Biochemist: The target is cob(I)yrinic acid a,c-diamide adenosyltransferase from Eubacteriales: MNKGMIHIYCGNGKGKTTAAVGLCARFAGSGKNALFAYFLKGQNSSEIPSLQKLGVTIIKPVQPKKFIPYMNEWELAECKQAQRLCIREITDLLKTGEYGMLVLDEILDAVSLNIIEETDVLSIIKNYPDTEVVLTGRNPSPALADIADYISRIEPVRHPYEKGISARLGIEY

The starting nanobody, numbered sequentially, is: QVQLQESGGGLVQAGGSLRLSCAVSGIFDEINFMYWYRQAPGKQRELVAIIGITDSTDYADSAKGRFTISRDNTKNTVYLQMDNLKPEDTAVYYCNAHTVFDGYWGQGTQVTVSS

Predicted structure:
Amino acid sequence: MNKGMIHIYCGNGKGKTTAAVGLCARFAGSGKNALFAYFLKGQNSSEIPSLQKLGVTIIKPVQPKKFIPYMNEWELAECKQAQRLCIREITDLLKTGEYGMLVLDEILDAVSLNIIEETDVLSIIKNYPDTEVVLTGRNPSPALADIADYISRIEPVRHPYEKGISARLGIEY
Amino acid sequence: QVQLQESGGGLVQAGGSLRLSCAVSGIFDEINFMYWYRQAPGKQRELVAIIGITDSTDYADSAKGRFTISRDNTKNTVYLQMDNLKPEDTAVYYCNAHTVFDGYWGQGTQVTVSS
């Protein structure tokens, strides 16, 4: 069978998750199964019901409502345990051989913040070479960048936040 | 609606065992992760155990080797088997379930371990 390719959507601009969702929807539309895992996602995202209607399997571990720099030691340990279990859940599902695509949303930030070990991500890629893998976040590590087949960087040119407009349902979340 | 009901708490002597149950009413198959938490008086609520949709588990260090989380999908119930109980395990134990959209809490069950 053909080798799956590695995609990175990175940068500081809006659209990284949206691009991954769009690619996932296209892949699901081809009649193949996709697994979409969220990392570091504290609030619900409006694309999840749409992905579920497409038959996409969703994994979203719980995260405290705080940003990581504001977590105490207990909250941080809890966050790490939940995100780490998510990696094992992904591996268990990939072992079934049912999934042709894996999306790891915000995984690059989870790696850079030491919530997820880089070696765990690299091991998934190595052990499931026929699976299309999509990574999102701000900045890839050198090792992840080196193995990627596609790297797309999204940068903000203009954003309504500069005018005091907050995130909006169905648009940012 | 997802509703969670804990049971199985009580008073037990140190070294004893208890099995907590969390019965889930509603759409059990939409639950992504199930958790047991505990909160002792005057302390912060802490995670004890996690079970995911593939029955993979993880534990807080204080629970490893003594506590076992498990699930029975035919009864829509999650369990916490607690062995070799210590006075430090005295707390209200809560089950917590998350779909991809929402989290749900039970009312809690008291566990008291006497020395």

Every structure and change in binding here is computed, not measured.

What do D58E and H98Q do?

Structural biologist: Binder D58 in CDR2 grazes target Q81, L85 and R88, while H98 in CDR3 rests on target V62. The modelled interface improves, making this mutant the current lead. Q98 keeps that contact, and the longer E58 packs against Q81 and forms a salt bridge with R88. That reach may help, though neither substitution is isolated.

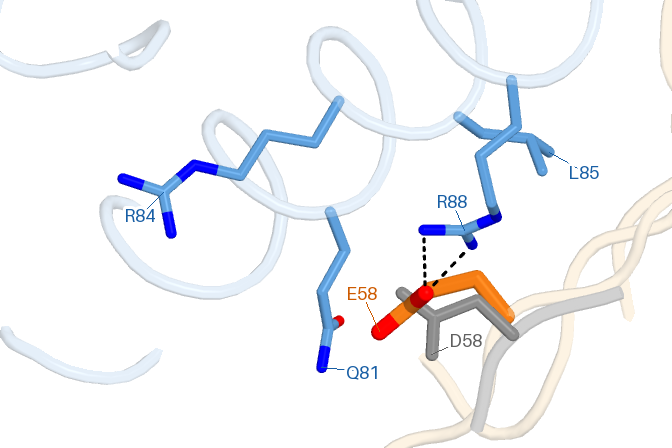
D58E beside target Q81, R84, L85 and R88, with the old side chain gray, the new one orange and target residues blue. Dashes in these pictures mark polar contacts in a single prediction; the discussion ignores those that don't recur across predictions.

Biochemist: And S56N?

Structural biologist: S56 in CDR2 hydrogen-bonds to target D92. The substitution is predicted to boost binding greatly and is kept. N56 retains that bond, adds side-chain and backbone bonds to target E89, and packs against L85 and R88. Its amide probably suits this acidic helix face, outweighing lost framework contacts from binder Y37 and Q44.

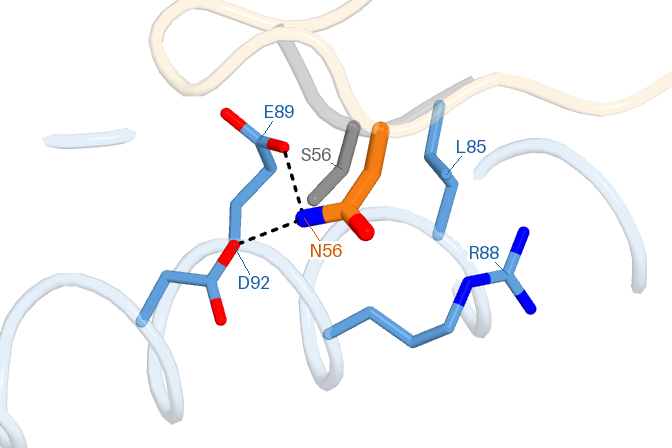
S56N with target L85, R88, E89 and D92.

Biochemist: What about N56R with V100A?

Structural biologist: N56 holds target E89 and D92; V100 in CDR3 touches target I48 and I58. The modelled interface deteriorates sharply. R56 gains a salt bridge with D92 but loses the side-chain bond to E89 and approaches the target's positive K95, possibly a poor trade. Binder T57 loses its bond to target R88, and A100 touches only I58.

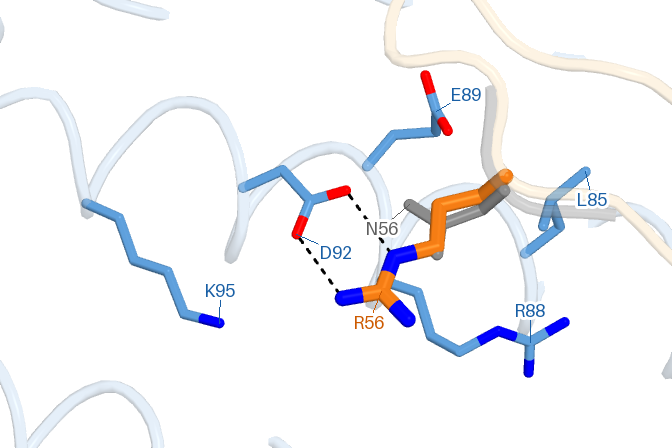
N56R amid target L85, R88, E89, D92 and K95.

Biochemist: Y59Q and F101Y?

Structural biologist: Binder Y59 bonds through its backbone to target Q81. F101 in CDR3 does likewise with target N44 and packs against I48, P49 and Q52. Predicted binding holds steady, so the current lead stays. Y101 trades packing on Q52 for N44, and both backbone bonds survive, perhaps because neither needs a particular side chain.

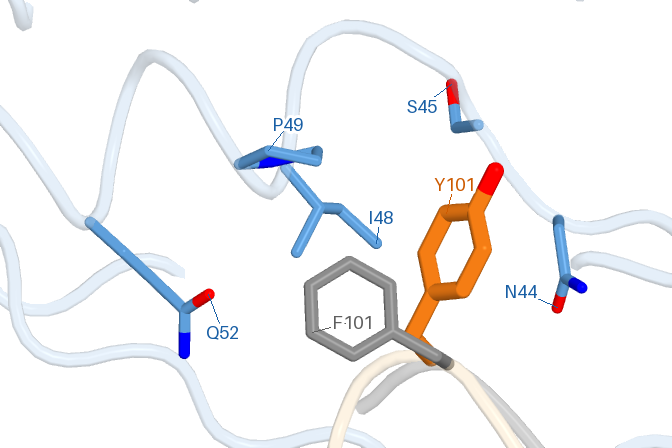
F101Y near target N44, I48, P49 and Q52.

Biochemist: How about Y35R with I51A?

Structural biologist: Y35 in CDR1 lies against target V62 and bonds to its backbone; I51 in CDR2 brushes target L85. The pair is expected to hurt badly, and no reliable binding arrangement emerges. Arginine may replace the flat ring poorly, or alanine may undermine CDR2.

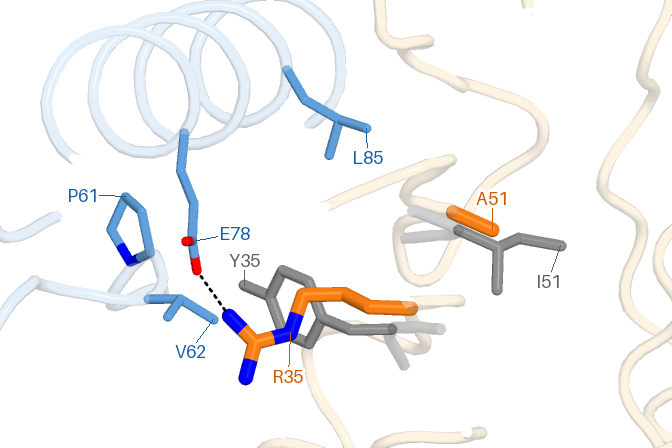
Y35R and I51A with target P61, V62, E78 and L85.

Biochemist: D55G plus N56S?

Structural biologist: D55 in CDR2 hardly contacts target E89, whereas N56 bonds to both E89 and D92. This is predicted to diminish binding greatly. G55 remains peripheral and S56 keeps only the D92 bond, so undoing the earlier gain is the likely cause.

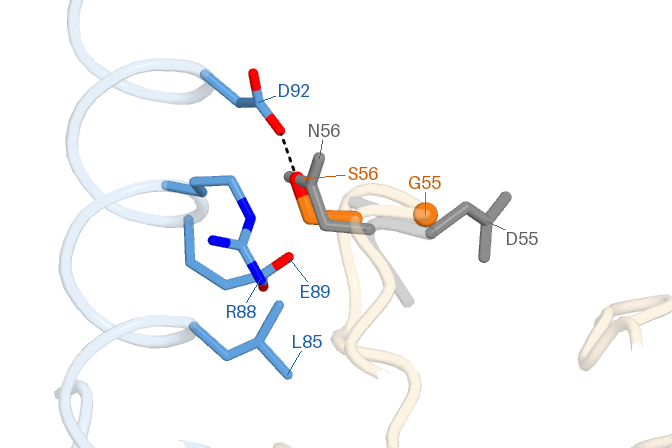
N56S and D55G with target L85, R88, E89 and D92.

Biochemist: What happens with I53P and F101L?

Structural biologist: The backbone of I53 in CDR2 bonds to target E89, and F101 covers target I48, P49 and Q52. The modelled interface deteriorates severely, leaving the placement uncertain. Proline lacks a backbone NH and restricts the loop, so I suspect I53P.

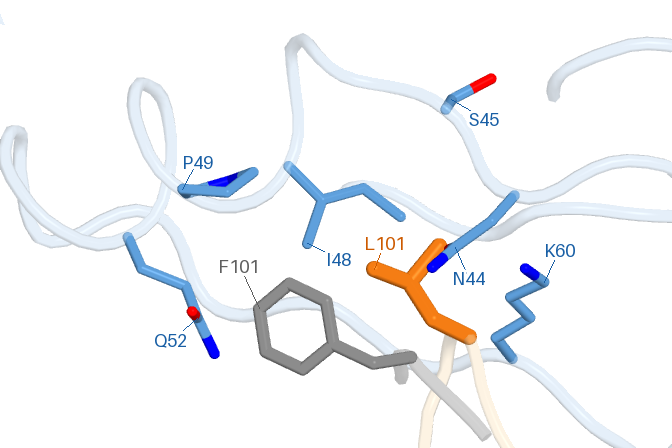
F101L, overlaid on the lead's pose, near target N44, I48, P49 and Q52.

Biochemist: And F101L with V100A?

Structural biologist: These CDR3 neighbors share target I48, with V100 also touching I58, and F101 touching P49 and Q52. Together the substitutions are expected to help, and this becomes the current lead. A100 keeps I58; L101 keeps I48, P49 and the backbone bond to N44. Fewer contacts don't explain a gain, though smaller side chains may settle more easily.

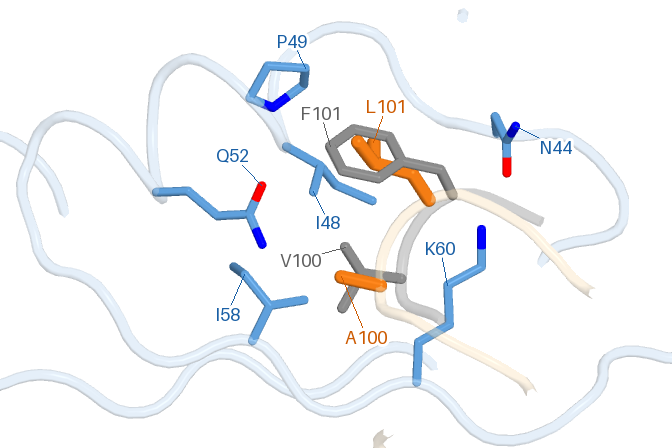
F101L and V100A with target N44, I48, P49, Q52 and I58.

Biochemist: I53L?

Structural biologist: Besides its backbone bond to target E89, I53 now touches target L93. Predicted binding is essentially unchanged, and I53 stays. Leucine preserves the bond but loses the packing, suggesting the backbone matters more.

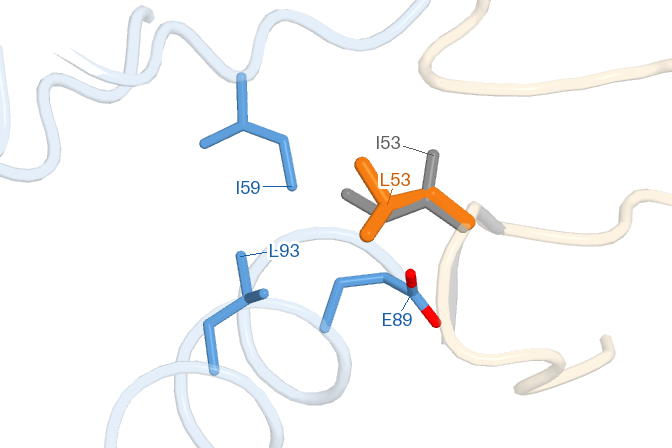
I53L beside target I59, E89 and L93.

Biochemist: D29Q together with D55G?

Structural biologist: D29 in CDR1 has no stable target contact, and D55 only skims target E89. The modelled interface is about as good as before, so neither is kept. Neither replacement adds contacts, and these charges appear dispensable.

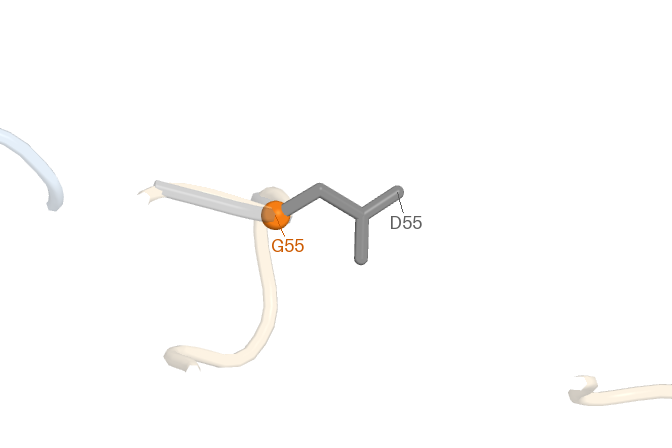
D55G, with no target residue near enough to draw.

Biochemist: What does G52D do?

Structural biologist: G52 in CDR2 lightly touches target L85 and E89. The substitution is expected to hurt greatly, with no dependable pose. Aspartate probably crowds the helix and brings negative charge toward E89.

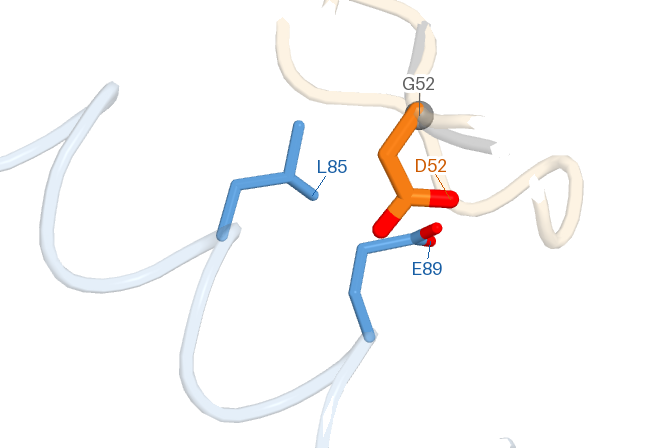
G52D, overlaid on the lead's pose, by target L85 and E89.

Biochemist: N32L with I53L?

Structural biologist: N32 in CDR1 bonds to the backbone of target I58 and K60 and touches I59; I53 contacts target E89 and L93. The modelled interface deteriorates. L32 packs against I59 and K60, but its side chain cannot hydrogen-bond. Since I53L alone is neutral, those missing bonds probably explain the loss.

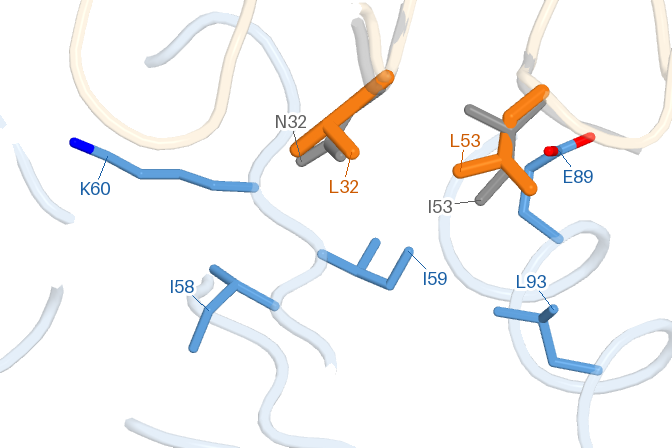
N32L and I53L with target I58, I59, K60, E89 and L93.

Biochemist: M34F and D55G?

Structural biologist: M34 in CDR1 makes no lasting target contact, and D55 is at the fringe of target E89. Predicted binding hardly moves, so the current lead stands. Neither replacement engages the target further, and binder L101 loses its bond to target N44 at no evident cost.

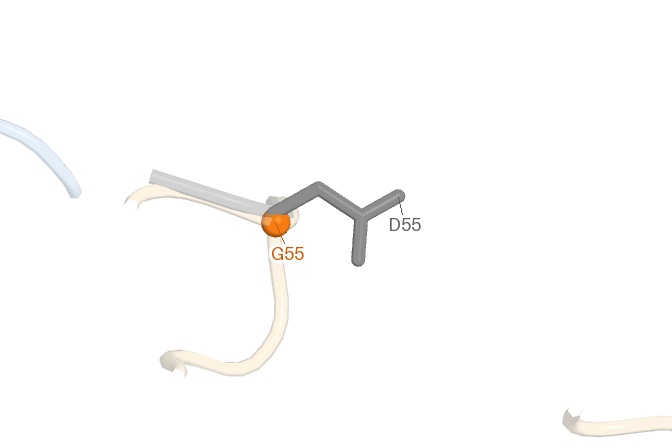
D55G, shown without any nearby target residue.

Biochemist: And M34F alone?

Structural biologist: Again, M34 has no steady partner on the target. The modelled interface stays level, and methionine remains. F34 makes no contact either, probably facing the nanobody's core, although binder L47 slips off target Q81.

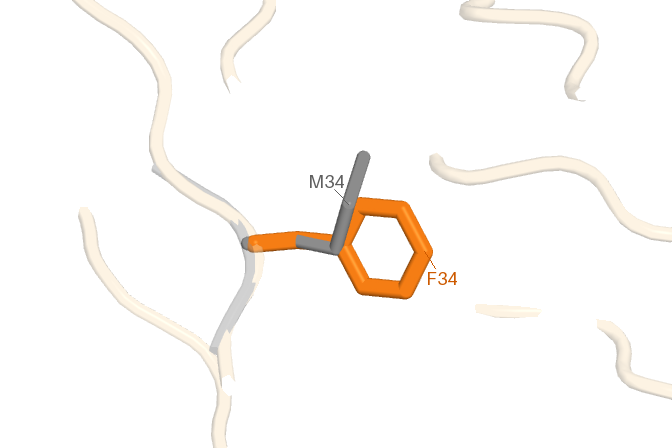
M34F, with no target residue within drawing range.

Biochemist: What about N32D, I50L and A100F?

Structural biologist: N32 bonds to the target's strand backbone, I50 in CDR2 packs against target Q81, A82 and L85, and A100 touches target I58. The combination is predicted to diminish binding drastically, yielding no trustworthy arrangement. Aspartate loses the amide's hydrogen-bond donor, leucine reshapes the packing and phenylalanine may not fit; any could be responsible.

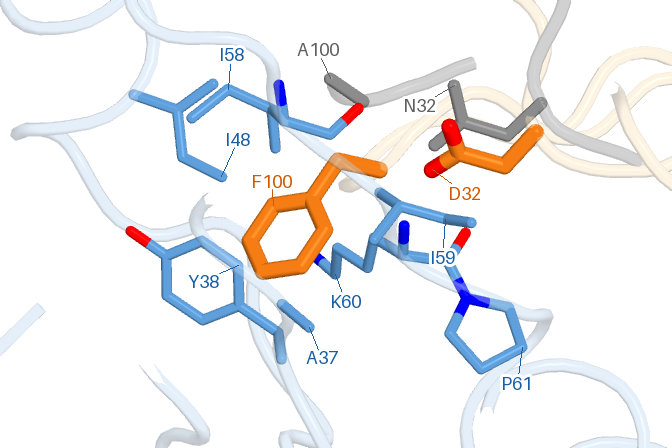
A100F and N32D, overlaid on the lead's pose, near target I48, I58, I59 and K60.

Biochemist: E58A with Q98L?

Structural biologist: Binder E58 pairs with target R88 and touches Q81 and L85; Q98 rests on target V62. The modelled interface deteriorates greatly, and the pose becomes unreliable. Alanine cannot form the salt bridge, a plausible cause, but Q98L may contribute.

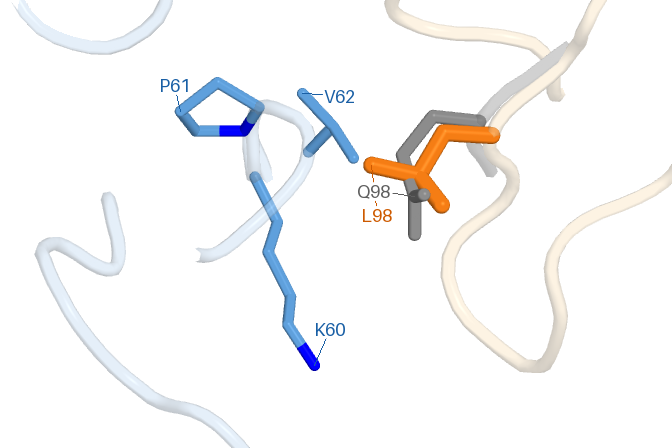
Q98L, overlaid on the lead's pose, beside target K60, P61 and V62.

Biochemist: N32W, N56R and T57L?

Structural biologist: N32 bonds to target I58 and K60, N56 to target E89 and D92, and the backbone of T57 in CDR2 to target R88. These substitutions are expected to hurt severely, and no convincing complex forms. Bulky residues replace both bonding asparagines, a likely problem, though individual effects are unresolved.

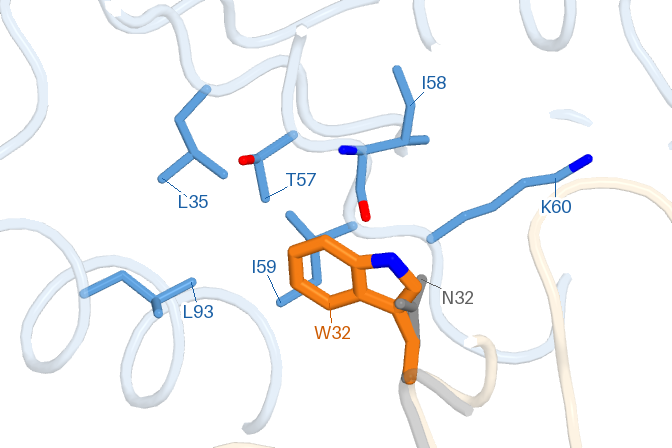
N32W, overlaid on the lead's pose, near target I58, I59, K60 and L93.

Biochemist: F28D, D29Q and D55G?

Structural biologist: F28 and D29 in CDR1 lack steady target contacts, and D55 just brushes target E89. The modelled interface improves, and all three are kept. Q29 now hydrogen-bonds to target Q52, and binder Q98 adds packing on target P61. Because D29Q with D55G is neutral, F28D seems necessary. D28 makes no stable contact, so it may act by repositioning the loop.

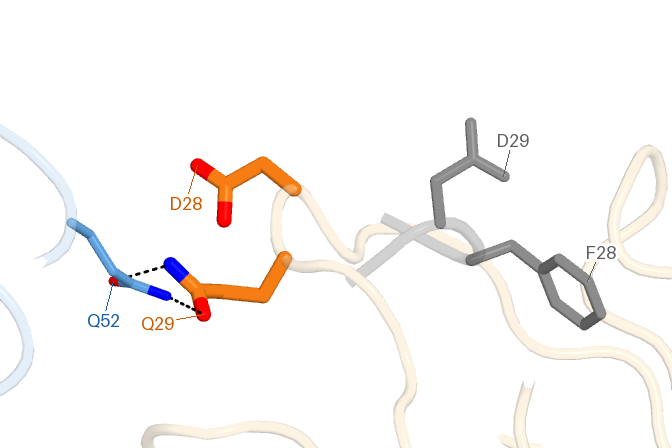
D29Q and F28D near target Q52, with the earlier binder overlaid on the mutant's pose.

Biochemist: Which design is best overall?

Structural biologist: That mutant, which carries F28D, D29Q, D55G, S56N, D58E, H98Q, V100A and F101L. It has a confidently modelled interface and is predicted to bind far better than the start: QVQLQESGGGLVQAGGSLRLSCAVSGIDQEINFMYWYRQAPGKQRELVAIIGITGNTEYADSAKGRFTISRDNTKNTVYLQMDNLKPEDTAVYYCNAQTALDGYWGQGTQVTVSS

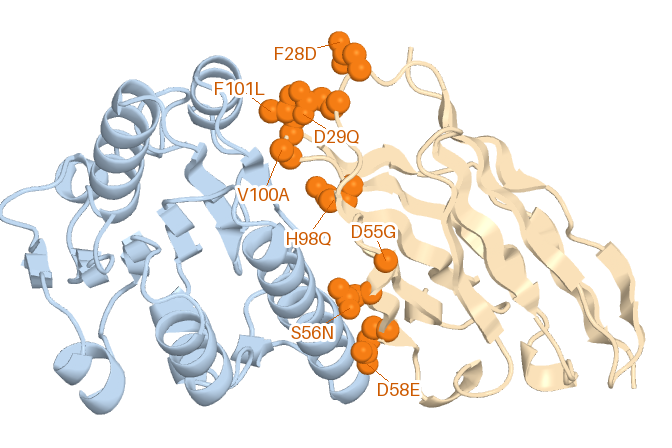
The final complex, with the target pale blue, the binder pale orange and side chains differing from the start as orange spheres.

Biochemist: What does this target want from a binder?

Structural biologist: The predictions favor a CDR2 that fits closely against the target helix bearing R88, E89 and D92. Binder N56 has the clearest support, bonding to both acids alongside T54. Glutamate at binder position 58 reaches R88, while glycine at 52 seems to leave necessary room.

Along target I58 to V62, they favor an amide at binder position 32 for backbone bonds, with F33 and Y35 supplying aromatic packing. In CDR3, modest nonpolar side chains at 100 and 101 suit target I58, I48 and P49. At the edge, binder Q29 can reach target Q52 when accompanied by D28, while positions 34 and 55 tolerate the substitutions tried.

They argue against aspartate at binder position 52, serine at 56 and leucine at 32. Arginine at 35 or 56, proline at 53, alanine at 58 and phenylalanine at 100 also look worth avoiding, though that evidence comes only from combined substitutions.